Editing a minibinder against SecB

The target is the preprotein translocase subunit SecB from Verrucomicrobiota.

Target sequence: MTPSPLQLERHFFSKVQIDAGPANKPGVANALLCEMEIGQAVEEPKRFQVVLRLKLQSPPDNTASYTGEIHAVGLFKVVNGWPEERIGDLVEANGAAFLYGCIREMVLNVTSRGPWPAVTLGAVTFVQPKTKPANSASAALLPQEAGKS

Starting binder: MRKLVVFLLNLNTGEAVERVAFLDEDGENIHVEVDGETVVSPLTPANRPVGEAMRKILEKNLMRKVVQYETQDGKSYIARIWPVR

Predicted complex (target, then binder):
């Protein structure tokens, strides 16, 4: 194991909200929705802030045992010599993975004190999946062509 | 108007598109550059998360914003957005 080119300097949670549902629903997995923001410090260009916001929702056709919303913030530094054009991908993938692990442990900790069995969030990847080109009709994937796509 | 790169991936199909775009001044439309032309798209429920992400980048001067969302018809998307350099 070797040190990561992305080093954590500080992390914290800005929101921890977990609600127990009305009944235990073993085997019902949460739908997970996330968003992420990356900011670069103006006067310290090797330093970055990552915000990861995770929503735990019930799936469309069932009710999950727990729902919630957790916001984690990480302050990171990139080692000298990392290619500048690849910094965004490094910070996105590794920063998000770290913060997601923090959120997993927070969810486990809080739900272990709840009325239903504790939840451990599954493993995820922040590496971009394989893609294929969209055609021009897929301008509807940026739904700018309402009614014609 | 500050231009952004918008990468939008449909997780159900694996189809992705990457476009240079910007919000107009009132934030009601996304202007997308396609093959040298500008296509204007009003915000709808299906693209509102993209417009909101674009607005957040401009408001907070972010390096990147990534949002995963679902539309009412059950399609799932990832939008990755960053400033044009």

All structures and outcomes here are computed, so any change in binding is a prediction and not a measurement.

1. F7V+R19A+K65F outperforms the starting binder in silico and becomes the template, the design on which further edits are made. In the binder's fifth strand, K65 forms salt bridges with the target's E35 and E37 but also lies near the target's positively charged R53. F65 gives up both the attraction and the repulsion and rests against E35 and E37, whose aliphatic stems can support a ring. In the first strand, V7 settles against the target's T131, which F7 only grazes, and in the second, A19 brushes the target's A134 where R19 has no lasting contact. The binder also repositions, and its E18 gains a hydrogen bond to T131. With all this happening together, no single edit can take the credit.

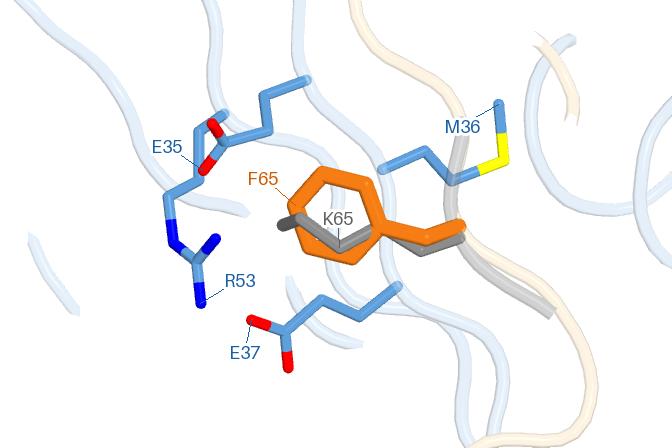
K65F beside the target's E35, M36, E37 and R53, with the old side chain in gray, the new one in orange and target residues in blue. Here and below, any dashes link polar atoms that lie close in one sampled model; the text goes by what most predictions agree on, which may be fewer bonds.

2. D35G is predicted to leave binding about the same, and the template stays. D35 sits in a binder loop and only skims A134, N135 and S136 in the target's long C-terminal tail. Glycine loses even that, which suggests the aspartate contributes little here.

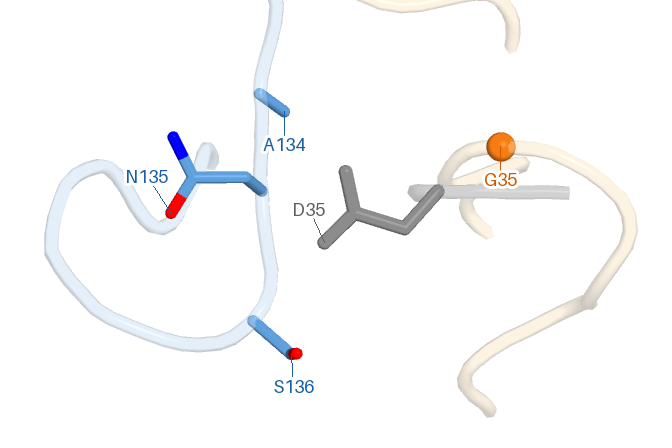
D35G with the target's A134, N135 and S136.

3. For S41V the predicted effect is neutral, so the template keeps serine. In the binder's fourth strand, S41 grazes the target's P143, whereas valine leans on the target's L142. A branched hydrocarbon is a natural partner for leucine, but the binder's L9 also loses the target's P129, and one change may offset the other.

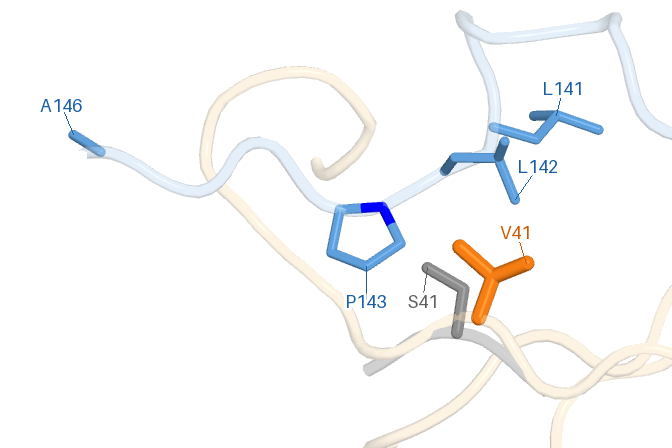
S41V with the target's L141, L142, P143 and A146.

4. E18Q is predicted to be harmless, with no gain to carry forward. In the binder's second strand, E18 lies against the target's T131, hydrogen bonds to it, and pairs through its backbone with the target's K132 and A134. Glutamine has nearly the same shape and preserves all of this, so the negative charge appears dispensable.

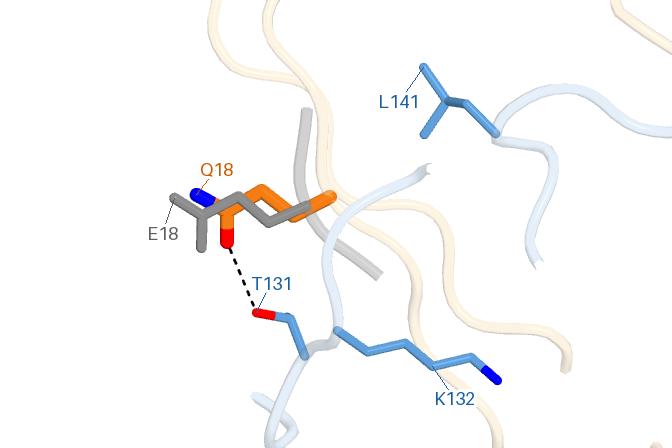
E18Q with the target's T131, K132 and L141.

5. V40M performs on a par with the template in silico and is set aside. In the binder's fourth strand, V40 makes a backbone hydrogen bond to the target's G147 and touches S149, at the very tip of the tail. Methionine keeps neither and only brushes the target's E145. The tip is probably too mobile for these contacts to be worth much.

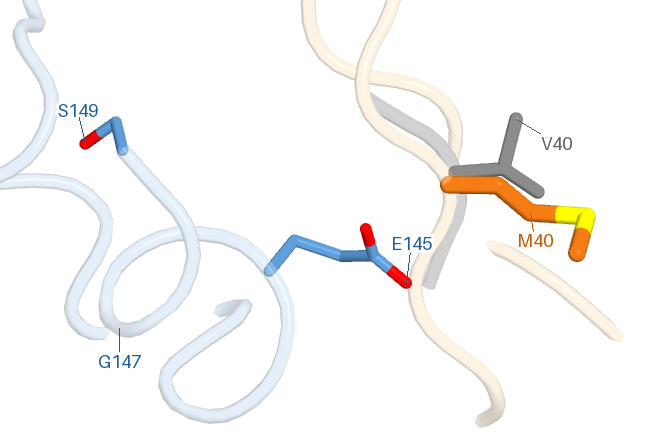
V40M with the target's E145, G147 and S149.

6. V7L+I30E+Y77F is expected to reduce affinity, and the template is kept. The longer leucine loses the contact that V7 has with the target's T131 and only grazes Q128. In the binder's third strand, I30E replaces a light hydrophobic touch on the target's L142 with a charge that finds no partner. In the sixth, F77 just reaches the target's L141, where the tyrosine has no lasting contact. The binder moves, and its A16 loses the target's P129 and T131 along with a backbone hydrogen bond to K132. That loosened hold on the tail is a plausible cause, though it cannot be assigned to one edit.

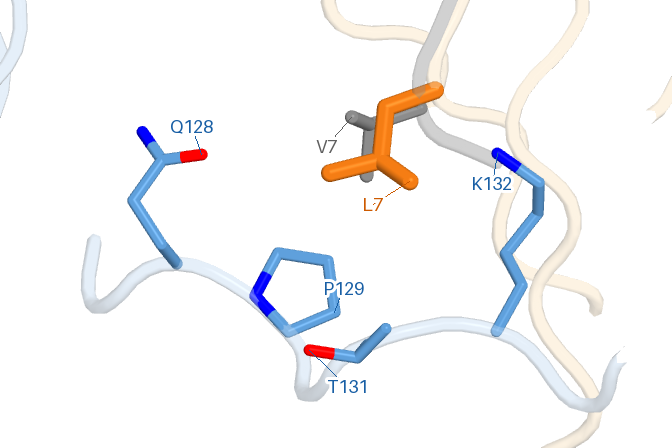
V7L with the target's Q128, P129, T131 and K132.

7. With V40E, no real change in affinity is expected, and the template retains valine. Glutamate gives up the target's G147 and S149 and finds nothing in their place. Since both a long hydrophobic side chain and an acid are tolerated at binder position 40, the hold on the tip of the tail looks optional.

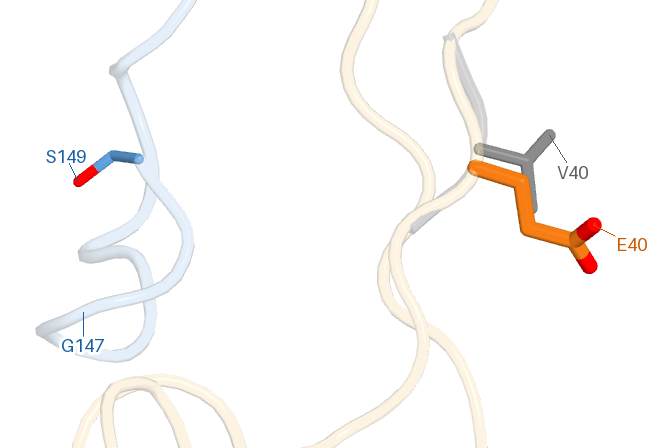
V40E with the target's G147 and S149.

8. T38H is predicted to neither boost nor diminish binding and is not adopted. T38, also in the binder's fourth strand, rests against the target's last residue, S149, while histidine makes no lasting contact. Again, letting go of the tip has no evident cost.

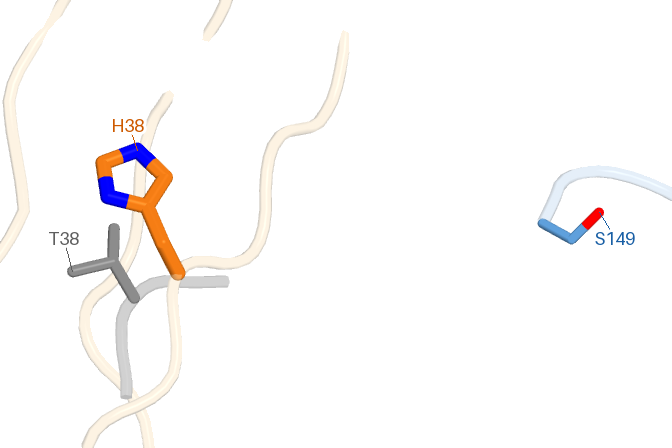
T38H with the target's S149.

9. D35H matches the template in silico without replacing it. Where the binder's aspartate skims the target's A134, N135 and S136, histidine skims only A134. An acid, an imidazole and no side chain at all fare alike, as one would expect of a loop position at the margin of the interface.

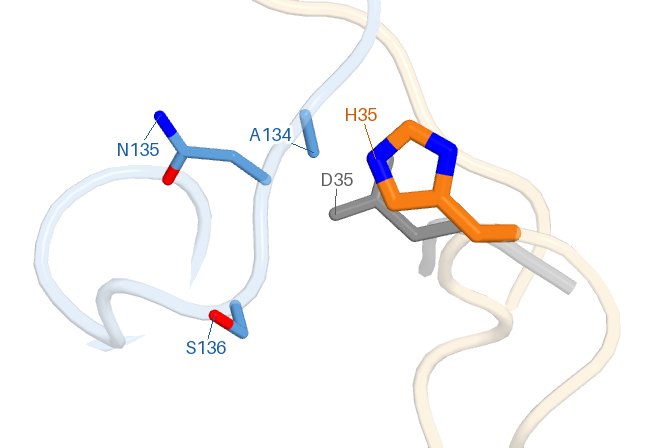
D35H with the target's A134, N135 and S136.

10. M63Y is predicted to boost binding and becomes the new template. Position 63 lies in the binder's fifth strand, where methionine pairs through its backbone with the target's I38 and fits its side chain against I38, F48 and I87. Tyrosine keeps all of these and extends to the target's G39 and Q40. The likely advantage is a broad, rigid ring that covers more of this hydrophobic patch, with a hydroxyl compatible with its polar rim. The binder's L8, V17 and A19 also gain contacts with the target's tail, but the same ones appear with D35G and E18Q to no benefit, which points to the ring itself.

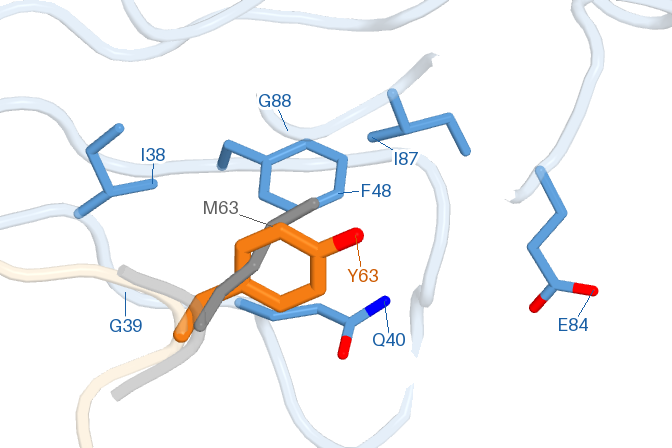
M63Y with the target's I38, G39, Q40, F48, E84, I87 and G88.

11. The predicted effect of E37R is negligible, and the template is unchanged. This is the binder's own E37, in its fourth strand, and neither glutamate nor arginine engages the target there. Elsewhere, the binder's R80 gains a salt bridge to the target's D89 and loses its nonpolar contact with E92, with no apparent net benefit.

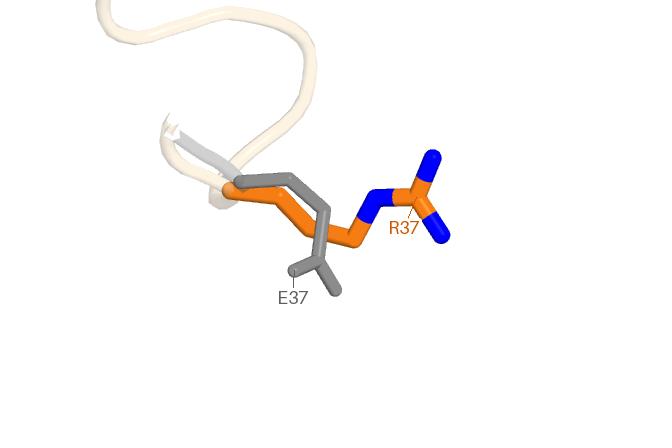
E37R on the binder, with no target residue near enough to draw.

12. T38V is expected to leave affinity where it is and is not kept. In the current template the binder's T38 has no lasting contact with the target, and neither does valine. Swapping a hydroxyl for a methyl preserves the branched shape that suits a strand, and the interface hardly notices.

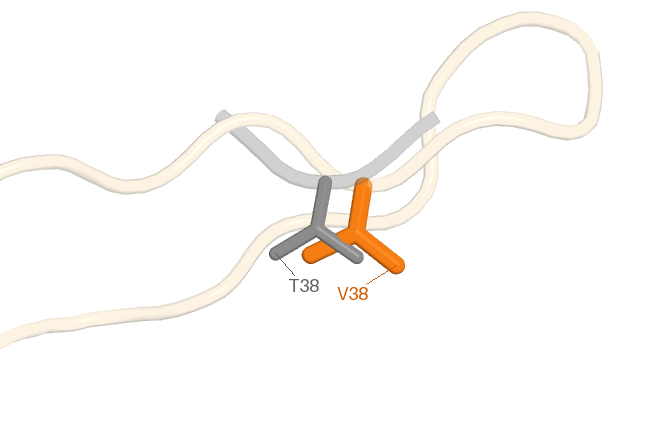
T38V on the binder, with no target residue near enough to draw.

13. V6A comes out as harmless in silico, and the template keeps valine. In the binder's first strand, both side chains touch the target's L141. A single methyl seems enough to maintain this hydrophobic contact, perhaps because the binder's L8, V17 and A19 also surround that leucine.

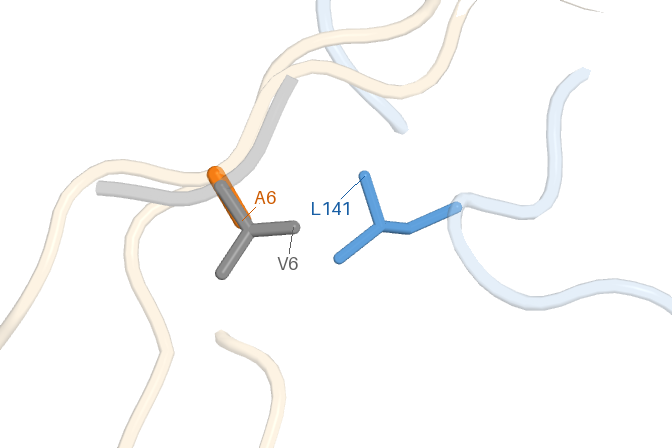
V6A with the target's L141.

14. P45D is predicted to make little difference to binding and is dropped. The binder's loop proline rests against the target's E145, whereas aspartate, which carries the same charge as that glutamate, makes no lasting contact. The tail rearranges, with the target's P143 leaving the binder's L8 and meeting its S41. Such exchanges suggest that the tail has several comparable ways to lie.

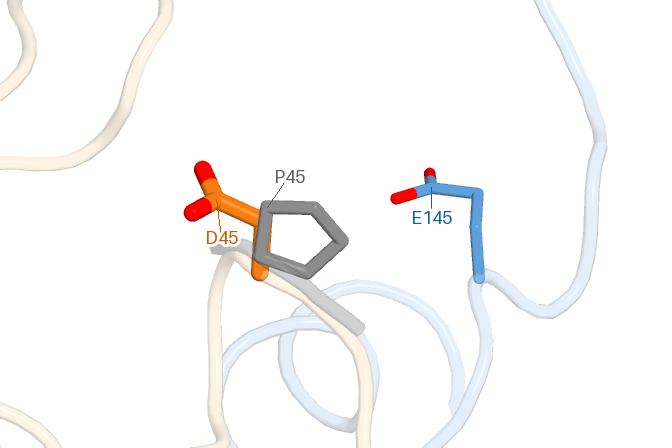
P45D with the target's E145.

15. A46I neither outperforms nor underperforms the template in silico, so alanine stays. In the same binder loop, A46 touches the target's P143 and E145 and makes a backbone hydrogen bond to E145. The bulkier isoleucine meets the target's A140 instead. The binder's V17 loses the target's A139 and L141 while its V50 picks up L141, so hydrophobic contact seems to be redistributed more than increased.

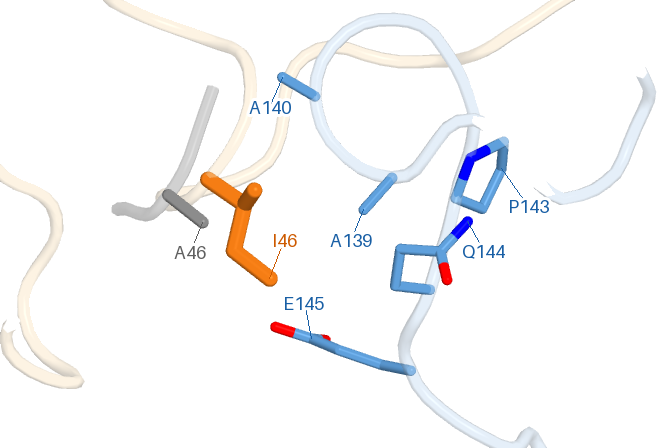
A46I with the target's A139, A140, P143, Q144 and E145.

16. I30W+L62V+V67I is predicted to diminish binding sharply and is discarded. At binder position 30, the much larger tryptophan meets the target's L141 in place of L142. In the loop leading into the fifth strand, V62 still touches the target's E37 as leucine does, and within that strand I67 sits more firmly on the target's E35 than valine. Meanwhile, the binder's V17 loses the target's A134 and A139, and its E18 no longer lies against T131. A disturbed tail could contribute, but this design alone cannot apportion the loss among the edits.

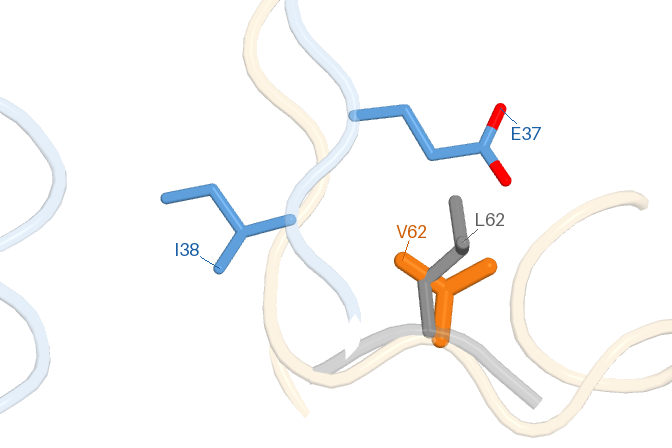
L62V with the target's E37 and I38.

17. L62V alone underperforms in silico, and the template keeps leucine. Both side chains touch the target's E37, so the local contacts do not explain the drop. Farther off, the binder's V6, V17 and V34 lose the target's L141, A139 and S136, respectively. One possibility is that valine, shorter and branched next to the backbone, is a poorer fit for the loop that positions Y63. The loss is smaller than in design 16, suggesting that I30W, V67I or both add to the harm there.

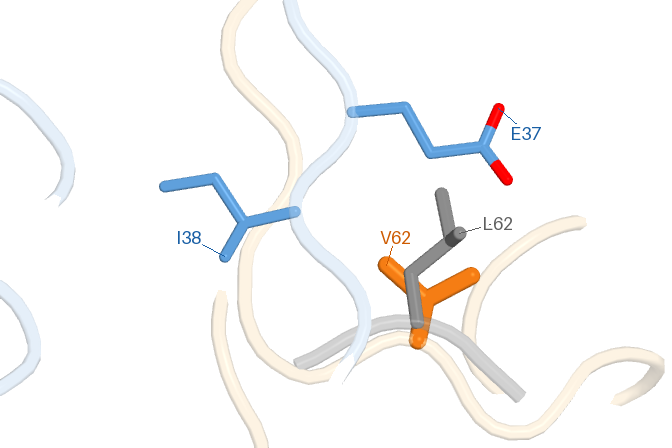
L62V with the target's E37 and I38.

18. S41Y+L43V+Q72S has a neutral predicted effect and leaves the template in place. Binder loop positions 43 and 72 have no lasting target contact before or after. Tyrosine at position 41 lies against the target's L142, which serine only grazes, but the binder's V32 loses that same leucine. As with S41V, a new contact here comes with a loss elsewhere.

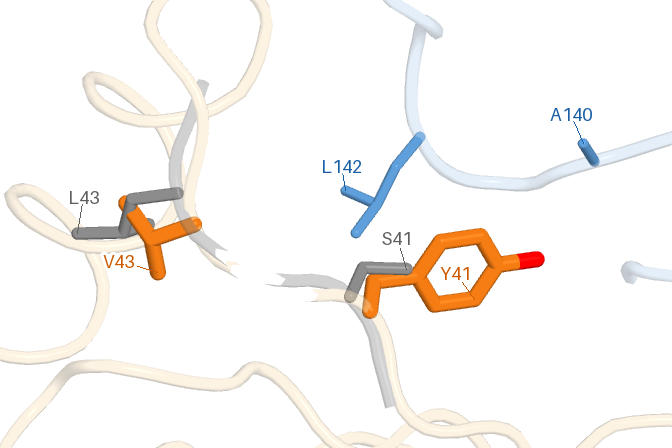
S41Y+L43V with the target's A140 and L142.

19. L8N is expected to hold affinity about level and is not carried forward. In the binder's first strand, L8 makes hydrophobic contact with the target's L141 and P143. Asparagine instead hydrogen bonds to the backbone of L141, and the binder's Y69 picks up P143. An extended tail exposes its backbone, which may be why an amide can stand in for a hydrocarbon here.

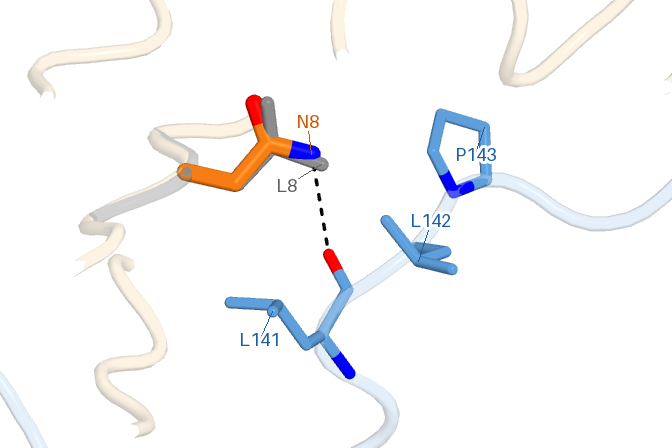
L8N with the target's L141, L142 and P143.

The best design overall is design 10, which carries F7V+R19A+M63Y+K65F. It outperforms the starting binder in silico, and its interface is modelled with confidence.

Final binder: MRKLVVVLLNLNTGEAVEAVAFLDEDGENIHVEVDGETVVSPLTPANRPVGEAMRKILEKNLYRFVVQYETQDGKSYIARIWPVR

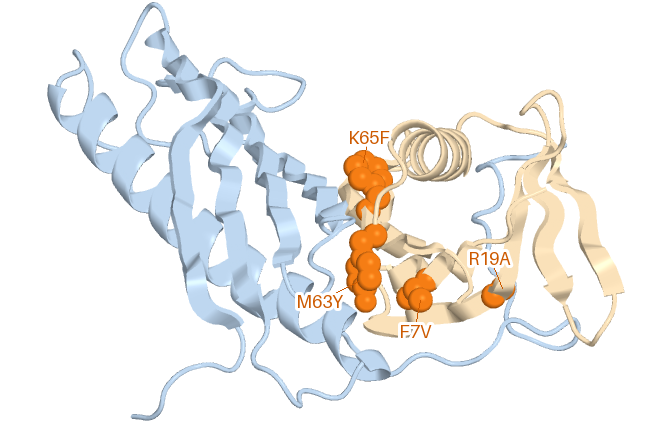
The final complex, with the target in pale blue, the binder in pale orange and the side chains that differ from the start as orange spheres.

The predictions favor a binder that pairs a strand with the target's C34 to I38, here through the backbones of binder residues 63, 64, 66 and 68. The clearest side-chain preferences are tyrosine over methionine at position 63, covering the target's I38, F48 and I87, and leucine over valine at 62. Phenylalanine at 65, across the target's E35 to E37, belongs to the best design but is never tested alone, and the same is true of V7 and A19. The binder's K56 and K60 meet the target's E35 and E37, while R64 and R80 meet the acidic patch at D89 and E92. Positive charge looks suitable at these positions, although none is edited and the lysines lie near the target's R53.

The predictions also favor holding the target's tail around P129 to A134, through the binder's V7 and the backbones of residues 16 and 18, with either glutamate or glutamine at 18. Hydrophobic binder residues cradle the target's L141 and L142, though alanine at 6 and asparagine at 8 are tolerated. The edits tried at binder positions 35, 37, 38, 40, 41, 45 and 46 bring no predicted gain, so contacts toward the tail's tip seem a poor investment. The changes to avoid are L62V and the combinations that put glutamate or tryptophan at position 30, both of which loosen the second strand's hold on the tail, although position 30 is never isolated as the cause.